# Side-chain preferences of a minibinder against a DUF222 protein

A leucine at the centre of a hydrophobic helical face marks the site studied here, on a DUF222 domain-containing protein from Micrococcales. An 84-residue minibinder covers it with the first two of its three helices. All structures and binding outcomes described below come from computation, and none has been measured.

Target sequence: MTMTTTARPASPRLQDPLDAVMRSCLRDDTVWAEVTTTPAGVSQAEHWLKTTASSIDQQLSFRQDDAEIWRLSPLEHRAELIGFLEWRKGALYLKSLCEKRLIDIKRLRTADEERAEKMKALLVRLAQAVVAHEDGLIGNGDLYGVLDLISLPGTDAPTLREYLRSRDGSKD

Starting binder: MRRRPSRRVSPIYSGLFRFADDLVDEFGLGRRGKRIIYAFMDYLLDNALAEVADSDDDDAEEALERLRERARRRIEDADREEDR

Folding the sequences together gives this model.
């Protein structure tokens, strides 16, 4: 069966510039950040990671079948069995790095969604305070209190009220 | 190296702007309420623009600038409305 004999790239060639960048980003957080700056970059990285992990899974399946045959005559196939174990160690490590980055992509997308949901919640809270003020249920002091409580994530970010005062002063 | 902006920034803020527009309409906010809501959008966009200004991502910067211009127009339109 030709598929079994052709499924052995234990040392992949690094001829593709994208492949070299993706291998670097597996361990280098700075390169990873550059690769994942845009949605297109995230999608491209995700595709490469999934394809690489899937290729490793296919190779593991094929080589496991070969290893079972070699175990029938272990003294005659000792070098092949040792080579398989060494290859498997490297392949599983590479796969684990890919899986780690796929989790990072999930967390990146989840963090964006959580940030968007937090911002929507602030918009709702603000709109509710405004409606209550327009309906006469709260006064200016209570409304300004809500404006004083709204800030962006970060310990030193100005409140919405502080921002509005600074922008009005700039305009003037 | 300057700090990188949040990834996928522009589509997030486009969606948030639509959500803000929907809130204004759904809650029937008057002039002052519209001003406050869109000032908050200006606040978010100003911070997002400051983070992206040092990057080479001109498309993201342009998209955020268009949204900020829209926020300013909403504020100006609200200021022209008569008080309820």
């Amino acid at each position: 069966m030709t598929m079994t004999t052709t499924a052995r790239p234990a040392s992949p060639r690094l001829q593709d510039p994208l492949d070299a960048v993706m291998r670097s980003c597996l361990r280098d957080d700075t390169v990873w950040a550059e690769v994942t700056t845009t949605p297109a970059g995230v999608s491209q990285a995700e595709h490469w990671l999934k394809t690489t992990a899937s290729s490793i899974d296919q190779q593991l399946s094929f080589r496991q079948d070969d290893a079972e045959i070699w175990r029938l005559s272990p003294l005659e196939h000792r070098a092949e069995l040792i080579g398989f174990l060494e290859w498997r160690k490297g392949a599983l490590y590479l796969k684990s790095l890919c899986e780690k980055r796929l989790i990072d992509i999930k967390r990146l997308r989840t963090a964006d969604e959580e940030r968007a949901e937090k911002m929507k919640a602030l918009l709702v809270r603000l709109a509710q305070a405004v409606v209550a003020h327009e309906d006469g249920l709260i006064g200016n002091g209570d409304l300004y209190g809500v404006l004083d409580l709204i800030s962006l994530p970060g310990t030193d970010a100005p409140t919405l009220r502080e921002y509005l005062r600074s922008r009005d002063g700039s305009k003037d | 190296m300057r700090r990188r902006p949040s990834r996928r920034v522009s589509p997030i803020y486009s969606g948030l702007f639509r959500f803000a527009d929907d809130l204004v309409d759904e809650f029937g906010l008057g002039r002052r309420g519209k001003r406050i809501i869109y000032a908050f959008m200006d606040y978010l966009l100003d911070n997002a623009l400051a983070e992206v200004a040092d990057s080479d991502d001109d498309d993201a910067e342009e998209a955020l600038e268009r949204l900020r211009e829209r926020a300013r127009r909403r504020i100006e339109d609200a200021d022209r409305e008569e008080d309820r």

Each mutant of the binder is compared with its parent, the best design up to that point.

## L44V

L44V is predicted to bind more tightly than the starting design. In binder helix 2, Leu44 lies against target Met119 and Leu152, whereas valine reaches only Met119. In helix 1, Ile12 gains contact with target Arg115, and Leu16 with target Leu123, the central leucine. The shorter side chain may let that neighbouring helix settle closer. This mutant becomes the parent.

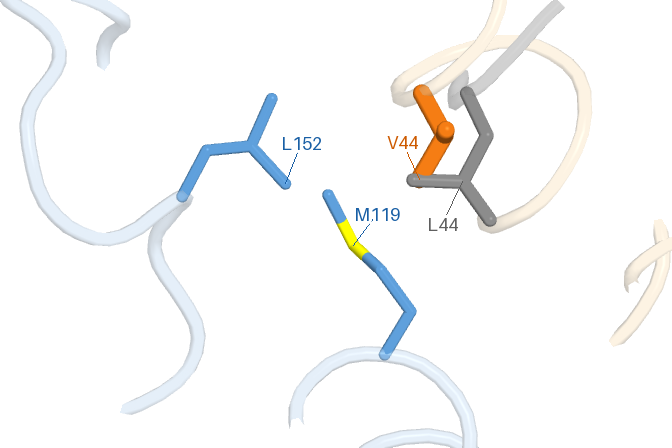
L44V beside target Met119 and Leu152, with the old side chain gray, the new one orange and target residues blue. In every panel, a dashed line is a polar contact in that particular model; a bond that most other predictions lack is treated as absent in the text.

## D79E

D79E leaves predicted affinity about level. Neither acid makes a lasting target contact from this position in helix 3, and the charge is conserved. The parent is retained.

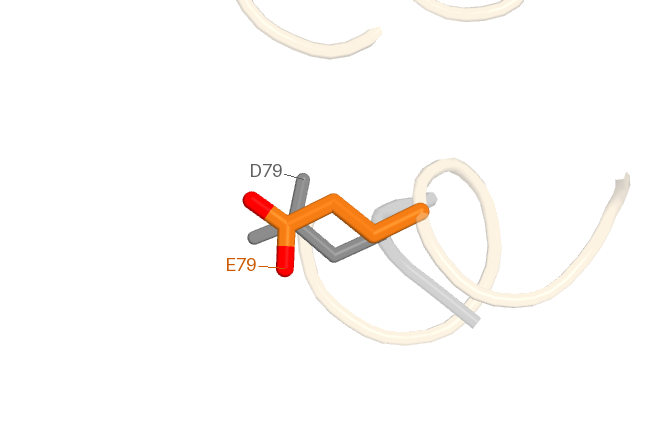
D79E, with no target residue near enough to draw.

## S10P

In silico, S10P should have little effect on affinity. Proline removes the hydrogen bond from Ser10, in binder helix 1, to target Asp112, which suggests that this bond contributes little. The mutation is not kept.

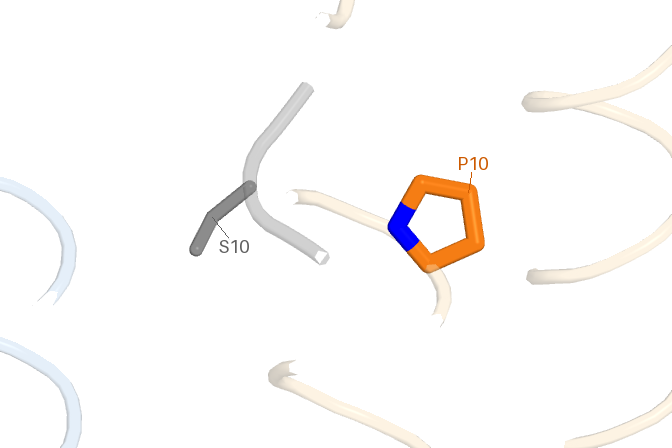
S10P, with the old binder overlaid on the new pose and no target residue in range.

## R32I

With R32I, the modelled interaction is essentially preserved. Arg32 in binder helix 2 hydrogen-bonds to target Asn140 and Tyr144, while isoleucine finds no stable partner. A new backbone hydrogen bond between binder Val9 and target Thr37 may compensate. The parent stands.

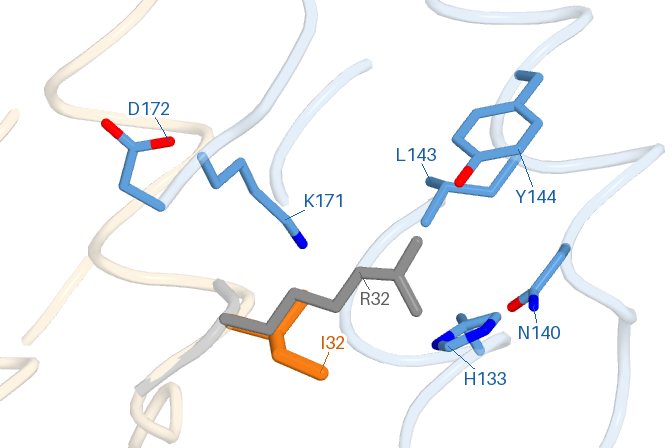
R32I near target His133, Asn140, Leu143 and Tyr144.

## V9L+P11R+D42E

V9L+P11R+D42E is predicted to be a better binder. Like the aspartate it replaces in helix 2, Glu42 hydrogen-bonds to target Tyr163 and forms a salt bridge with Arg167, but its longer chain also rests against both. Binder Asp46 exchanges packing for a hydrogen bond to the same tyrosine, and Ile75 meets the arginine.

In helix 1, position 9 shifts from grazing target Thr37 to grazing Asp112, and Arg11 gives up the proline's contacts with target Pro39 and Asp112. This comparison alone cannot apportion the credit, and all three mutations pass into the new parent.

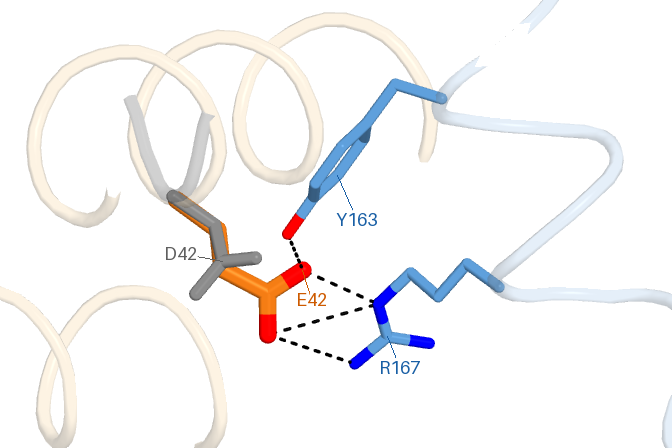
D42E beside target Tyr163 and Arg167.

## A39I

The A39I mutant is computed to bind about as strongly as its parent. Ala39 in helix 2 only brushes target Tyr163 and Leu164, whereas isoleucine presses against both and against Arg167. The contacts do not explain why this extra packing brings no gain. Alanine stays.

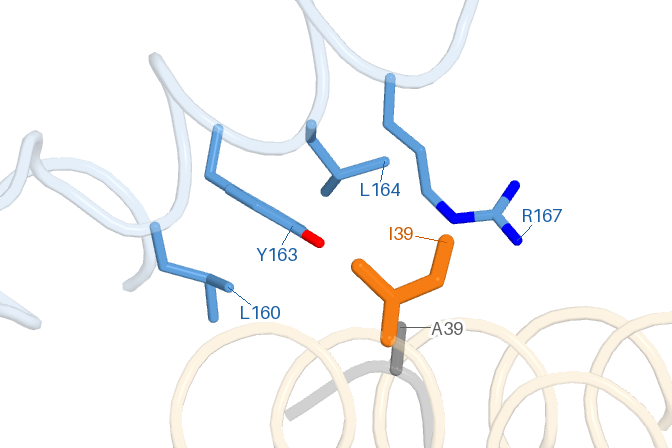
A39I among target Leu160, Tyr163, Leu164 and Arg167.

## R3E+R35G+F40V

R3E+R35G+F40V is predicted to bind less tightly. Binder Phe40 fills a pocket formed by target Leu122, Leu123, Leu126, Ile150 and Leu160, and valine no longer reaches Leu122 or Leu126. Gly35 forfeits the arginine's salt bridge to target Asp168 and may loosen helix 2, while Glu3, in the N-terminal loop, loses only glancing contacts. An underfilled pocket and a missing charge pair are both plausible causes, but neither is isolated. The mutant is discarded.

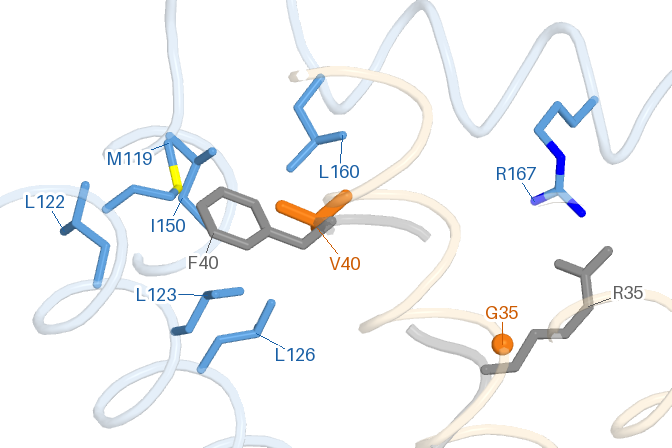
F40V and R35G with target residues including Leu122, Leu123, Leu126, Ile150, Leu160 and Arg167.

## E42D

E42D brings a loss of predicted affinity. This reversion isolates position 42: aspartate keeps the hydrogen bond to target Tyr163 and the salt bridge to Arg167, but packs against neither. Binder Asp46 also loses its hydrogen bond to that tyrosine, and Ile75 its contact with the arginine. Glutamate's extra methylene therefore seems to offer a fit that charge alone does not. Glu42 remains.

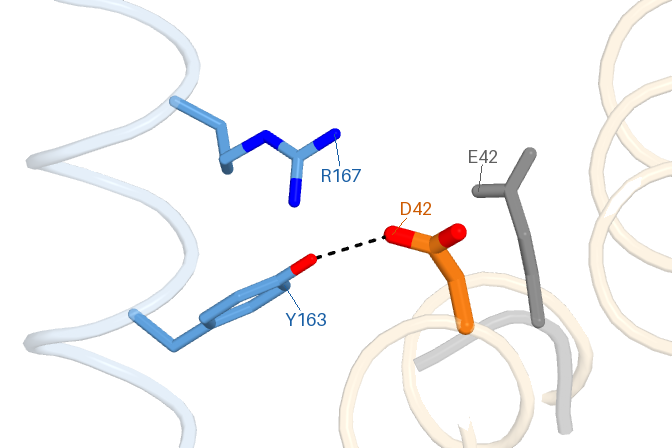
E42D beside target Tyr163 and Arg167.

## G33L+D46Q+E51D

In silico, G33L+D46Q+E51D should lower affinity sharply. All three lie in helix 2. Gly33 skims target Val130 and Glu134, whereas leucine inserts a side chain against Ala127 and Val130. Nearby, binder Gly30, Arg32 and Arg35 lose their polar links to target Glu134, Asn140 and Asp168, respectively, as though the added bulk displaced this end of the helix.

Asp51 also loses the glutamate's salt bridge to target Arg115, while Gln46 still hydrogen-bonds to target Tyr163. Crowding is thus only one possible cause. None of the three is kept.

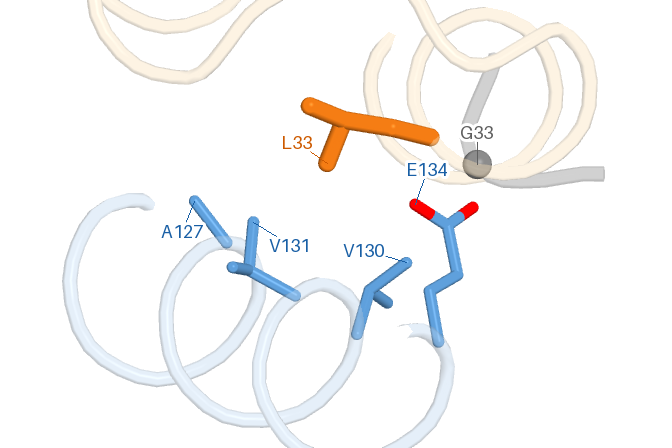
G33L facing target Ala127, Val130, Val131 and Glu134.

## F27L

Once F27L is made, the predicted interaction is about as strong as before. Phe27 in binder helix 1 covers target Ala127, Gln128 and Val131, and leucine retains only Val131. This edge of the hydrophobic face apparently does not require a ring. The parent is unchanged.

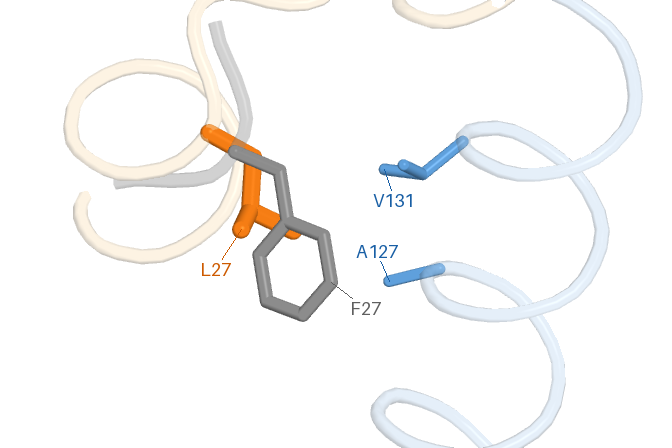
F27L near target Ala127 and Val131, with the old binder overlaid on the new pose.

## L16Y

L16Y is expected to be a worse binder. Leu16 in helix 1 nestles among target Met119, Lys120 and Leu123. Tyrosine trades Leu123 for Ala116 and hydrogen-bonds to the target backbone at Arg115 and Ala116, while binder Ile12 loses target Asp112. The new bonds seemingly fail to repay the lost packing, and leucine is retained.

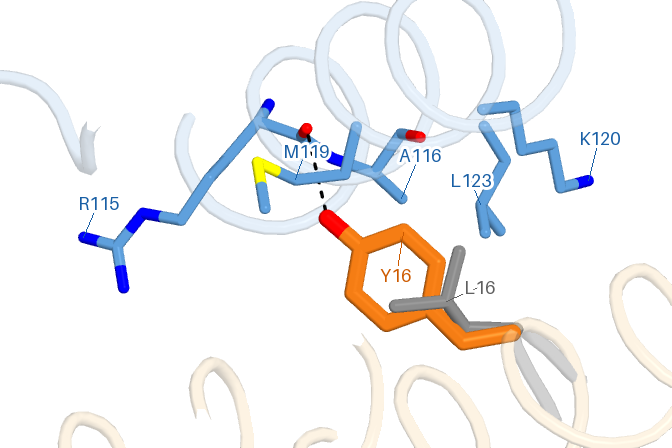
L16Y among target Arg115, Ala116, Met119, Lys120 and Leu123.

## R8A

The R8A mutant binds about as strongly as the parent in the model. Alanine removes a potential repulsion between Arg8, in binder helix 1, and target Arg109, and makes no steady contact itself. That repulsion is probably weak, as is common between solvent-exposed charges. The mutation is not adopted.

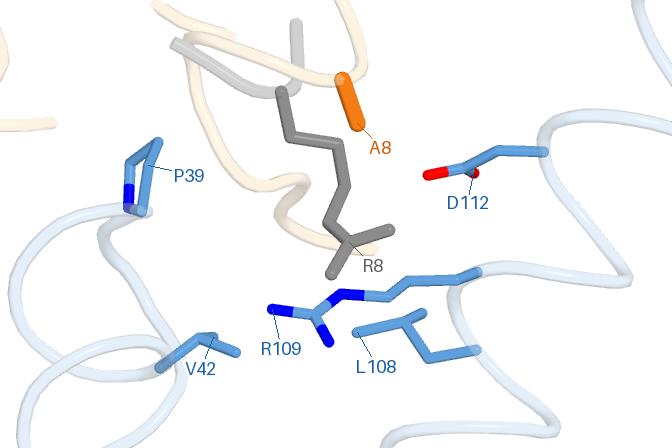
R8A near target Pro39, Leu108, Arg109 and Asp112.

## F40Y

F40Y is predicted to tighten binding. The ring loses target Leu122 but stays against Leu123, Leu126, Ile150 and Leu160, and tyrosine adds a hydrogen bond to the backbone of target Ser151. Binder Val44 also gains target Leu152, although Glu42 stops packing against target Tyr163. The likely advantage is that the hydroxyl finds a partner while the ring still fills the pocket. This mutant becomes the parent.

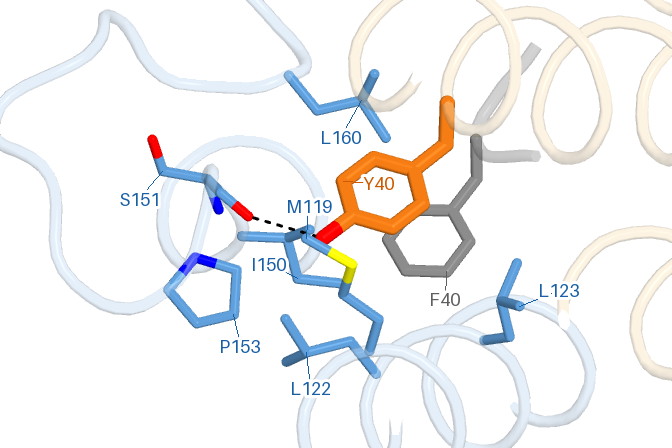
F40Y with target residues including Leu122, Leu123, Ile150, Ser151 and Leu160.

## R8L+F19N+V44W

R8L+F19N+V44W gives a drop in predicted affinity. Phe19 in binder helix 1 spans target Lys120, Leu123 and Val124, but polar asparagine keeps only Lys120. Trp44 adds target Pro153 to the valine's contacts, while Tyr40 loses its bond to target Ser151. Position 8 remains marginal. Lost hydrophobic cover, crowding at the target loop or both could be responsible, and the mutant is set aside.

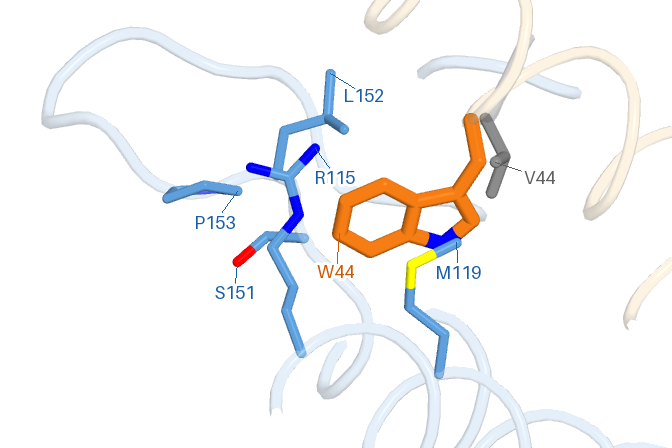
V44W near target Met119, Ser151, Leu152 and Pro153, with the old binder overlaid on the new pose.

## R8E

In silico, R8E should leave affinity much as it is. Binder Arg8 only grazes target Thr36, Thr37 and Leu108, whereas glutamate forms a salt bridge with Arg109. Together with R8A, this suggests that charge matters little at this peripheral position. The parent is retained.

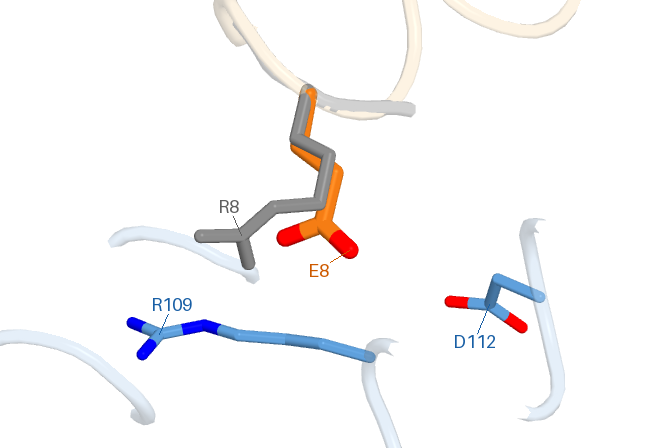
R8E near target Arg109 and Asp112, with the old binder overlaid on the new pose.

## The resulting design

The best design overall carries V9L+P11R+F40Y+D42E+L44V. It is predicted to bind far better than the starting binder, and its interface is modelled with confidence.

Final binder: MRRRPSRRLSRIYSGLFRFADDLVDEFGLGRRGKRIIYAYMEYVLDNALAEVADSDDDDAEEALERLRERARRRIEDADREEDR

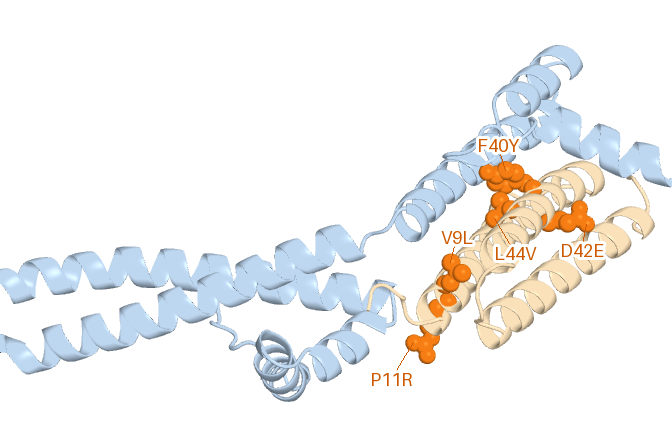
The final complex, with the target pale blue, the binder pale orange and side chains that differ from the start as orange spheres.

## What the target asks of a binder

The predictions favour a hydrophobic core around target Leu123, supplied by binder Leu16, Phe19, Ala20, Leu23, Ile37, Tyr40 and Met41. Tyrosine suits position 40, where it both fills the pocket and bonds to the target backbone. Compact valine is preferred to leucine at 44, and glutamate to aspartate at 42, opposite target Tyr163 and Arg167. Binder positions 8, 10, 27, 32, 39 and 79 tolerate the single substitutions tried.

The predictions argue against tyrosine at 16, which gains hydrogen bonds at the expense of core packing. Less certainly, because the evidence comes from combined mutations, they disfavour bulk at 33 or 44, small side chains at 19 or 40, and removal of the salt bridges made by binder Arg35 and Glu51.